# Swapping side chains on a nanobody against Era

The target was the GTP-binding protein Era from a Paracoccaceae bacterium, possibly a single domain of it.

Target sequence: MQDKSDVRITAEIWIAAYRASLERQGIPIYINKAGDKSAGAILVKVSTTGGHASLYHRVPNMNGQRFWTIFDTNAQEVINETINKQCSFDPDLWVLEIEDPKGRHLLDEFNF

Starting nanobody, numbered sequentially along the chain: EVQLVESGGGLVQAGGSLRLSCVASGITDGLDFMAWYRQPPGNERDWVATIFGDRTNYADSVKGRFTVSRDNAKNTLYLQMNSLEPEDTATYYCWDLMRRIWGQGTLVTVSS

Predicted structure:
């Protein structure tokens, strides 16, 4: 039974909303690894030109609200290594990839 | 369980240096993927530096002034901060990417 205090949306619904927003802006987004549909944590890789990417993750603040922040910006190969290690540690993890030369990601609008 | 405790913060004049420590307890397999973040008063947490394996990366605002390092024998992550500026005033947190846990934070105040 779900009570009123348990109102956080599922990972699957969050991802659907995020993809729809990026599609409206014409920004390609891919699901590189599917995770747990209910509660899987989500990593977002933002690939730009020149073989570089930024890796974003969501972290809780002191009040339990979650905010997207960068973990690292590096060569594609280094970011991929980080992602692979995280996925090995947490098999429920989602990995999304955005390809945009300007590095647009819209995550600041999705801190829920 | 695993806990992270930061220390070494304090009041320092601009141009000065501080070394922050993040001691991990309950870890037997090292601090492979760690980061420092900071939260300026009234603002969100910002990424400062990442250490993973034998590689490091830094936010542009601290590059050349801050150095992250690790001593796995002591389960301790360090942040050496040189040439401090008033804009570096913040609570500094360490983050364990694999376990997705924060420390409690240590306050750094840089006076002009």
């Amino acid at each position: 039974m779900q009570d009123k205090s348990d109102v956080r949306i599922t990972a699957e619904i969050w991802i659907a909303a995020y993809r729809a927003s990026l599609e409206r802006q014409g920004i390609p987004i891919y699901i590189n690894k599917a995770g747990d549909k209910s509660a899987g944590a989500i990593l977002v890789k933002v690939s730009t030109t020149g073989g570089h990417a930024s890796l974003y993750h969501r972290v809780p603040n002191m009040n339990g609200q979650r905010f997207w922040t960068i973990f690292d910006t590096n060569a594609q190969e280094v970011i991929n290594e980080t992602i692979n290690k995280q996925c090995s540690f947490d098999p429920d993890l989602w990995v999304l990839e955005i390809e945009d030369p300007k590095g647009r990601h819209l995550l600041d609008e999705f801190n829920f | 369980e695993v806990q992270l405790v930061e220390s070494g913060g304090g009041l320092v004049q601009a141009g000065g240096s501080l070394r922050l420590s993040c001691v991990a307890s309950g870890i037997t397999d090292g601090l492979d993927f760690m980061a420092w973040y900071r939260q300026p008063p009234g603002n969100e947490r910002d990424w400062v530096a990442t250490i993973f394996g034998d590689r490091t990366n830094y936010a542009d605002s601290v590059k050349g002034r801050f150095t992250v390092s690790r001593d796995n024998a002591k389960n301790t992550l360090y942040l050496q901060m040189n040439s401090l500026e008033p804009e570096d005033t913040a609570t500094y947190y360490c983050w364990d990417l694999m376990r997705r846990i924060w420390g409690q934070g240590t306050l750094v105040t840089v006076s002009s």

Every structure and binding outcome here was computed, and none was measured.

## Trial 1: M98Y

The starting nanobody served as the first reference. In its CDR3, Met98 lay against the target's Lys85, Gln86 and Phe89. With tyrosine there, computed binding went down sharply, and no reliable pose emerged. A rigid ring may fit this helical surface less well than flexible methionine.

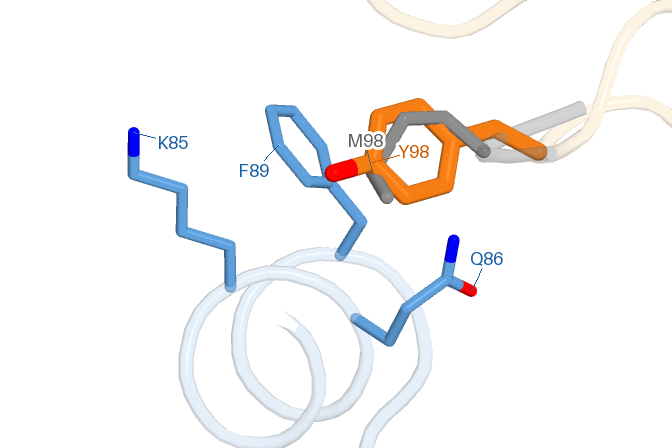
M98Y beside the target's Lys85, Gln86 and Phe89, with the old side chain gray, the new one orange and target residues blue. The close-ups each come from a single predicted structure, whose polar contacts are dashed; the text goes by what most predictions agree on, which may be fewer bonds.

## Trial 2: F33D, M34S and R100S

In CDR1, Phe33 rested on the target's Thr82 and Lys85, and Met34 grazed its Phe71. CDR3's Arg100 formed a salt bridge with the target's Asp90. The variant was a poorer predicted binder, with an uncertain pose. Losing the salt bridge may have mattered, but the swaps could not be judged separately.

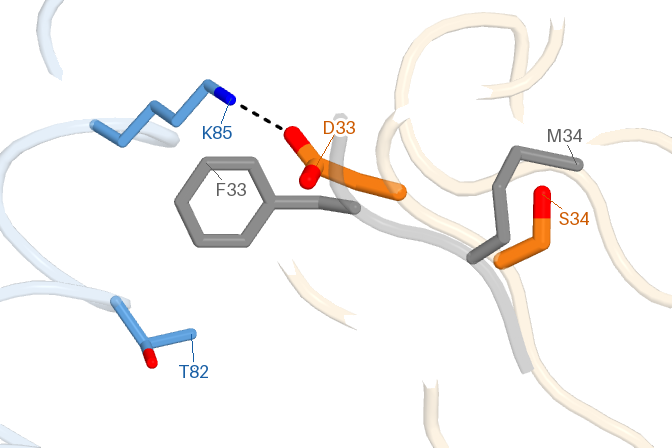
F33D and M34S with the target's Thr82 and Lys85.

## Trial 3: T50I

Thr50 in CDR2 hydrogen-bonded to the backbone of the target's Phe71 and touched both Phe71 and Asp72. Isoleucine came out far behind in the prediction and could not be docked convincingly. It is larger and has no hydroxyl, which probably suited this polar strand edge badly.

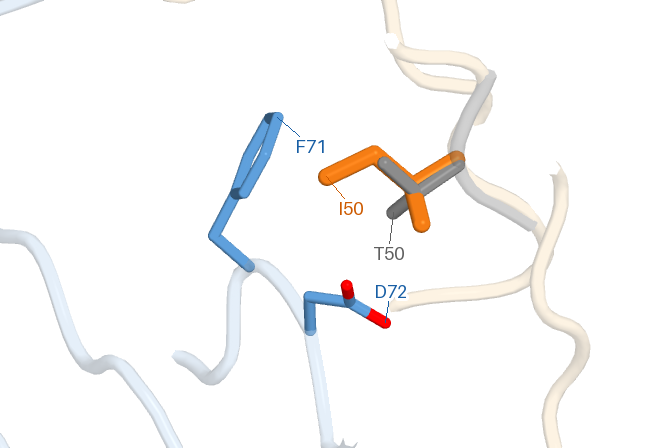
T50I laid onto the reference pose, near the target's Phe71 and Asp72.

## Trial 4: A35I

CDR1's small Ala35 sat against the target's Phe71. The isoleucine variant was expected to be a much weaker binder, and its placement was unresolved. A bulky, purely hydrophobic side chain may have crowded the strand.

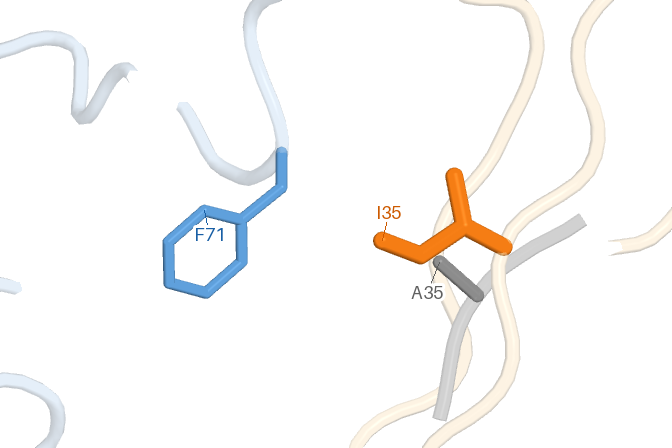
A35I next to the target's Phe71.

## Trial 5: L97V

Leu97 in CDR3 leaned on the target's Phe71, while its backbone hydrogen-bonded to the target's Gln86. Computed binding went down with valine, leaving no dependable pose. The shorter side chain, branching close to the backbone, perhaps reached Phe71 less easily.

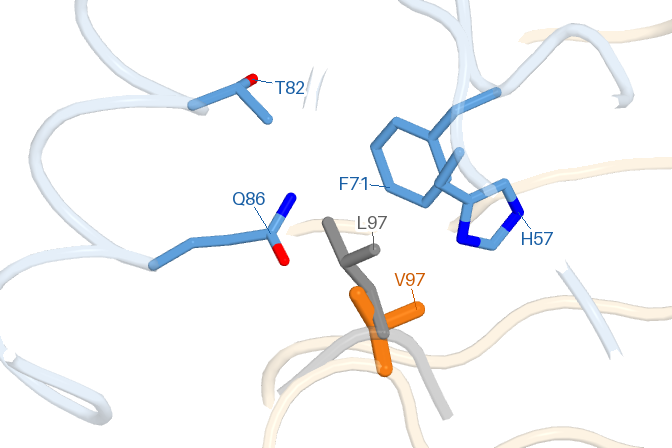
L97V among the target's His57, Phe71, Thr82 and Gln86.

## Trial 6: N57Y

The nanobody's Asn57, in CDR2, hydrogen-bonded to the target's Asp72 and the backbone of its Thr73. Tyrosine made a far poorer predicted binder, without a settled pose. Its long ring probably could not reproduce the close-range bonding of a compact amide.

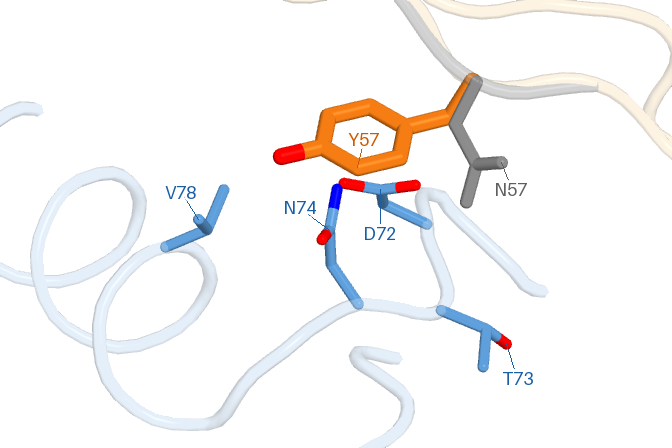
N57Y laid onto the reference pose, with the target's Asp72, Thr73, Asn74 and Val78.

## Trial 7: F33H, A35F and T50R

The nanobody's Phe33 covered the target's Thr82 and Lys85, while Ala35 and Thr50 met the target's strand around Phe71. This combination fell far behind in the prediction and gave no trustworthy complex. Enlarging both strand-facing residues may have overfilled the space, though histidine could also have contributed.

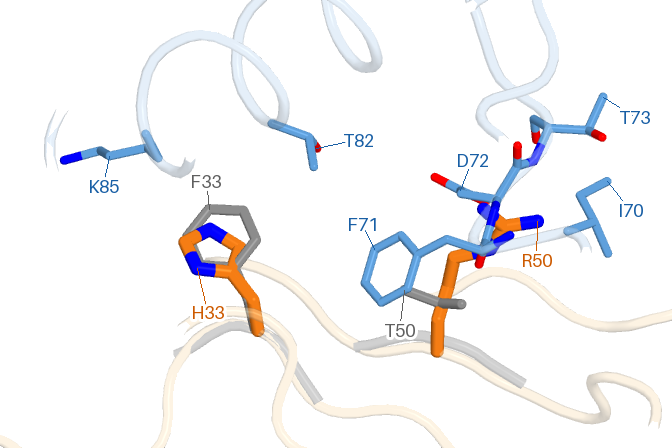
T50R and F33H laid onto the reference pose, near the target's Ile70 to Thr73, Thr82 and Lys85.

## Trial 8: A35N

The nanobody's Ala35 offered only a methyl group to the target's Phe71. With asparagine, computed binding went up greatly, and the variant became the reference.

Asn35 still touched Phe71 and also hydrogen-bonded to its backbone. An exposed strand edge has unpaired backbone groups, so a small amide probably suited it where isoleucine had not. The nanobody's Phe52 traded the target's Val78 for Phe71 and Lys85, and Phe33 reached Phe89. Meanwhile, the nanobody's Trp95 left Phe71 and its Met98 left Gln86.

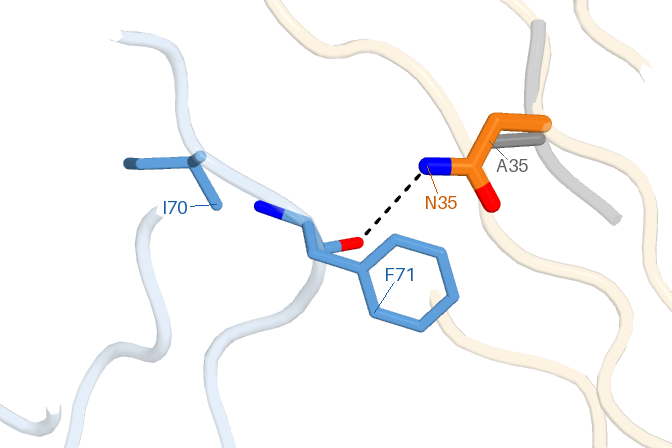
A35N alongside the target's Ile70 and Phe71.

## Trial 9: M98L

In the new reference, the nanobody's Met98 rested on the target's Phe89. Leucine was expected to bind much more weakly, and no clear pose was found. Both side chains are hydrophobic, so shape was the likelier cause: leucine is branched and has less reach.

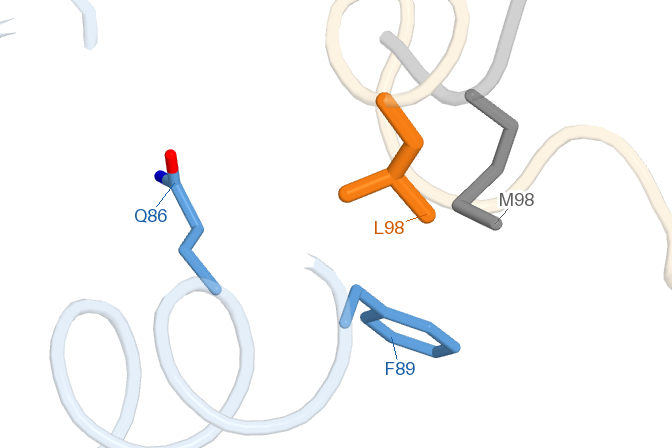
M98L near the target's Gln86 and Phe89.

## Trial 10: N35A, F52A and L97R

The nanobody's Asn35 bonded to the backbone of the target's Phe71. CDR2's Phe52 touched the target's Phe71, Thr82, Lys85 and Gln86, and CDR3's Leu97 met Phe71, Gln86 and Phe89. The variant was a better predicted binder and replaced the reference.

Ala35 kept the packing without the hydrogen bond, and Ala52 merely brushed Thr82. Arg97 lay along Phe71 and Gln86 and hydrogen-bonded to the latter. The nanobody also gained contacts from Phe33 to Thr82 and from Arg100 to Asp90, while its Asn57 released Asp72. Arginine's long stem and polar tip may suit this mixed surface, but no swap could be credited alone.

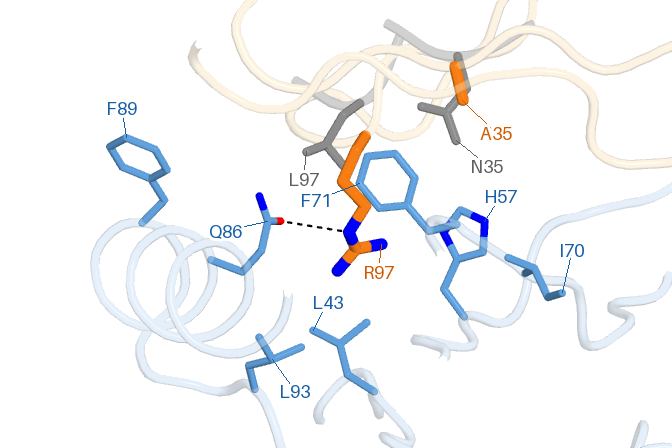
L97R and N35A with target residues including His57, Phe71, Gln86 and Phe89.

## Trial 11: A52F

The nanobody's Ala52 made only glancing contact with the target's Thr82. Restoring phenylalanine sent computed binding steeply down and left the pose in doubt. Earlier references had accommodated this ring, so the cost seemed to depend on its neighbours, perhaps through crowding with Arg97.

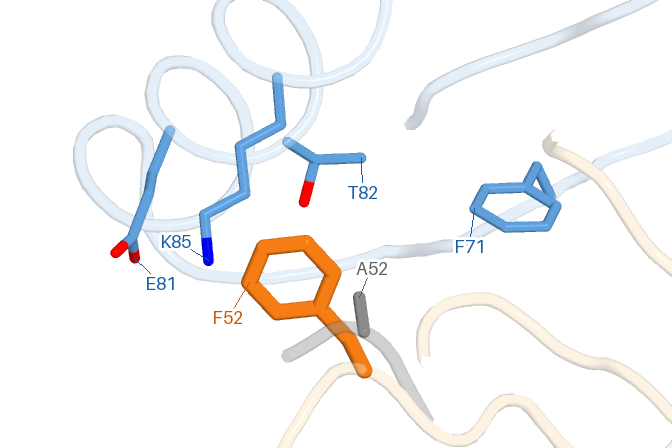
A52F near the target's Phe71, Glu81, Thr82 and Lys85.

## Trial 12: M98L

The nanobody's Met98 still touched the target's Phe89, now with Arg97 next door. The leucine variant came out far behind in the prediction. Leu98 contacted Gln86 instead of Phe89, and Arg97 picked up the target's His57. As in trial 9, methionine's unbranched shape seemed to fit better.

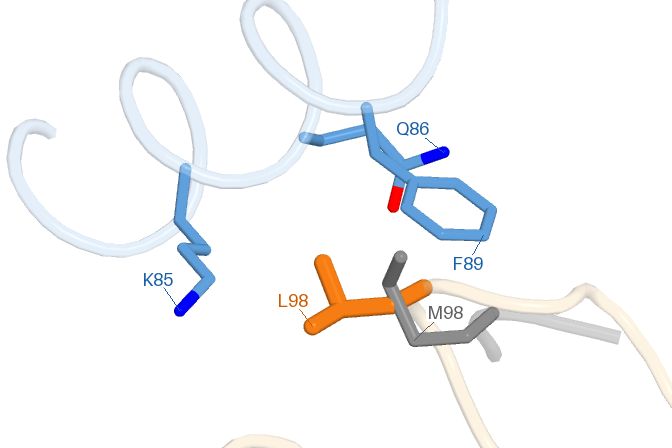
M98L with the target's Lys85, Gln86 and Phe89.

## Trial 13: R55N, W95L and R100M

CDR2's Arg55 touched the target's Val78 and paired with its Glu81. In CDR3, Trp95 covered the target's His57, Val59, Pro60 and Phe71, and Arg100 paired with Asp90. Computed binding was essentially unchanged, so the reference stayed.

The pose shifted: Asn55 had no lasting partner, Leu95 skimmed His57, and Met100 met Phe71. The nanobody's Phe33, Ala35 and Trp47 lost contacts, while framework Glu44 reached the target's Phe67, the Arg45 backbone bonded to Thr69, and the Arg97 backbone bonded to Gln86. These gains may have offset the losses.

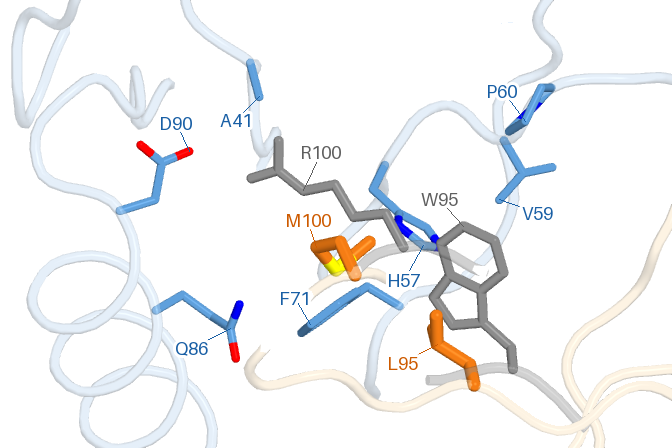
W95L and R100M with target residues including His57, Val59, Pro60, Phe71 and Asp90.

## Trial 14: F33V, R97I and R100T

The nanobody's Phe33 lay on the target's Thr82 and Lys85, Arg97 engaged Phe71 and Gln86, and Arg100 bridged to Asp90. The result was a much poorer predicted binder with no credible pose. All the replacements were shorter and branched near the backbone, so together they plausibly sacrificed reach as well as charge.

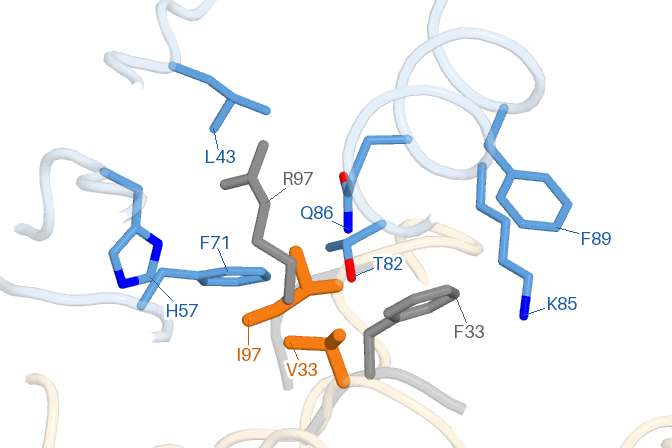
R97I and F33V with target residues including Phe71, Thr82, Lys85 and Gln86.

## Trial 15: A35S, T50M and R100Y

The nanobody's Ala35 touched the target's Phe71, Thr50 bonded to that residue's backbone, and Arg100 paired with Asp90. Computed binding dropped heavily, and the docking was inconclusive. Methionine lacks threonine's hydroxyl and tyrosine lacks arginine's charge, but the blame could not be apportioned.

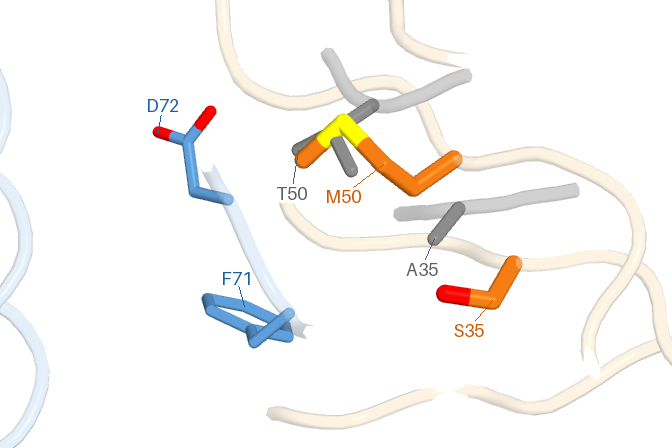
T50M and A35S by the target's Phe71 and Asp72.

## Trial 16: F33D

CDR1's Phe33 sat against the target's Thr82 and positively charged Lys85. Aspartate came out ahead in the prediction and was carried into the reference.

Asp33 and the neighbouring Asp32 now formed salt bridges with Lys85, the likely source of the gain. The Glu44 and Arg45 framework contacts seen in trial 13 returned, while the nanobody's Ala35, Trp47 and Thr50 loosened their hold on Phe71. The same swap had been part of trial 2, whose loss may therefore have reflected the accompanying swaps or the earlier background.

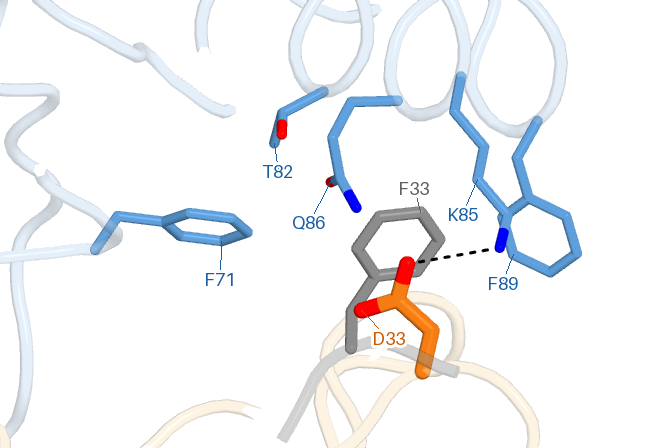
F33D with the target's Phe71, Thr82, Lys85, Gln86 and Phe89.

## Trial 17: D33P, T50I and R100G

The nanobody's Asp33 paired with the target's Lys85, Thr50 lightly touched Phe71 and Asp72, and Arg100 held Gln86 and Asp90. This variant was expected to be a far weaker binder, and its position was uncertain. The swaps removed charged partners, and proline and glycine may also have disturbed the loops.

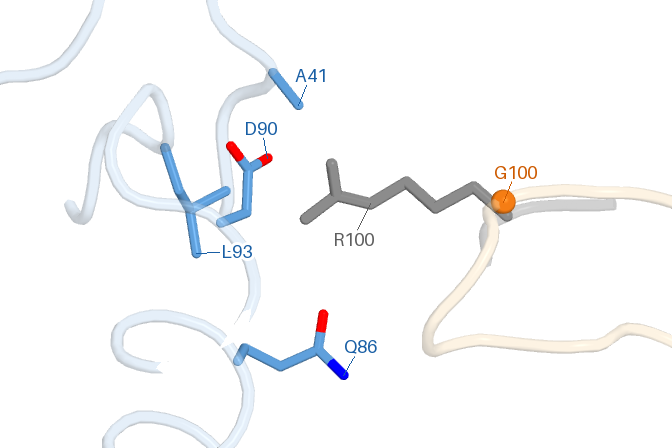
R100G laid onto the reference pose, near the target's Ala41, Gln86, Asp90 and Leu93.

## Trial 18: D33Y, R97I and M98L

The nanobody's Asp33 bridged to the target's Lys85. Arg97 touched Phe71, paired with Asp72 and bonded to Gln86 through its backbone, while Met98 covered Lys85, Gln86 and Phe89. Computed binding went down a long way.

Packing largely survived: Tyr33 met Thr82 and Lys85, Ile97 met Phe71 and Gln86, and Leu98 kept methionine's partners. The nanobody's Trp47 and Thr50 re-engaged Phe71, and Arg55 switched from Glu81 to Asp72. However, the salt bridges from positions 32, 33 and 97 vanished. That probably hurt, although M98L had also been costly alone.

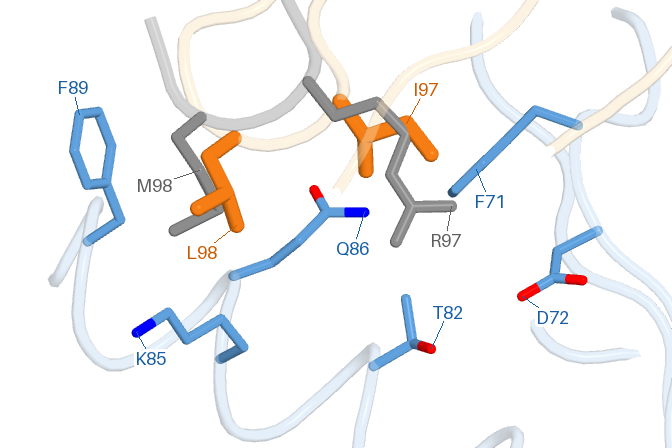
M98L and R97I with the target's Phe71, Asp72, Thr82, Lys85, Gln86 and Phe89.

## Trial 19: R97N

The nanobody's Arg97 spanned the target's Phe71, Asp72 and Gln86. Asparagine gave a poorer predicted binder.

Asn97 kept Phe71 and the backbone bond to Gln86, adding a side-chain bond to Gln86, but lost the Asp72 salt bridge. The nanobody's Ala35 and Trp47 returned to Phe71, while Arg45 released Thr69 and Arg100 lost its packing on Asp90. Arginine's charge and length apparently outweighed the added contacts.

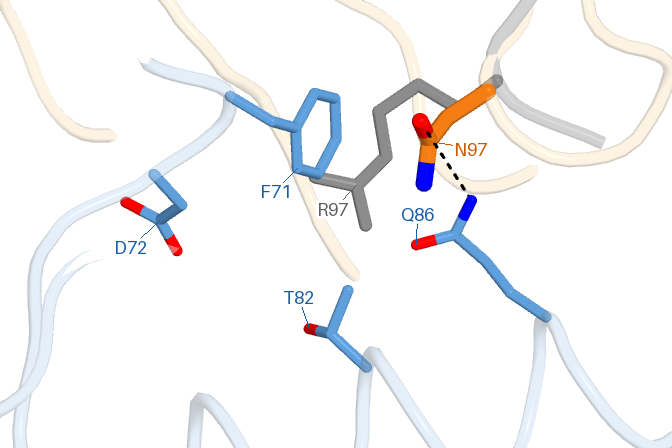
R97N with the target's Phe71, Asp72, Thr82 and Gln86.

## The best design and what Era wants from a binder

The design from trial 16 was the best overall. It differed from the start by F33D, F52A and L97R, had a confidently modelled interface, and was a far better predicted binder.

Final nanobody: EVQLVESGGGLVQAGGSLRLSCVASGITDGLDDMAWYRQPPGNERDWVATIAGDRTNYADSVKGRFTVSRDNAKNTLYLQMNSLEPEDTATYYCWDRMRRIWGQGTLVTVSS

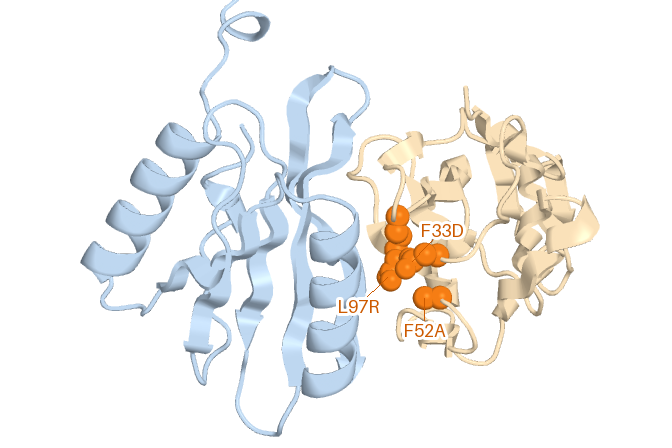
The whole final complex, with the target pale blue, the nanobody pale orange and side chains that differ from the start as orange spheres.

The predictions favored complementary charges, especially aspartate at nanobody position 33, joining Asp32 opposite the target's Lys85, and arginine at 97, reaching across Phe71 to Asp72. Arg55 and Arg100 paired with the target's Glu81 and Asp90, though a shifted pose coped without them. Position 98 preferred flexible methionine against the target's Phe89.

Along the target's strand from Phe67 to Thr73, the nanobody's Tyr37, Glu44, Arg45, Trp47 and Asn57 supplied packing and hydrogen bonds, while Trp95 and Trp102 covered the target's His57, Val59 and Pro60. The predictions favored compact residues nearby: alanine or asparagine at nanobody position 35, threonine at 50, asparagine at 57 and, with Arg97 present, alanine at 52. They argued against bulky hydrophobic replacements at those positions, shorter side chains at 97, and leucine or tyrosine at 98.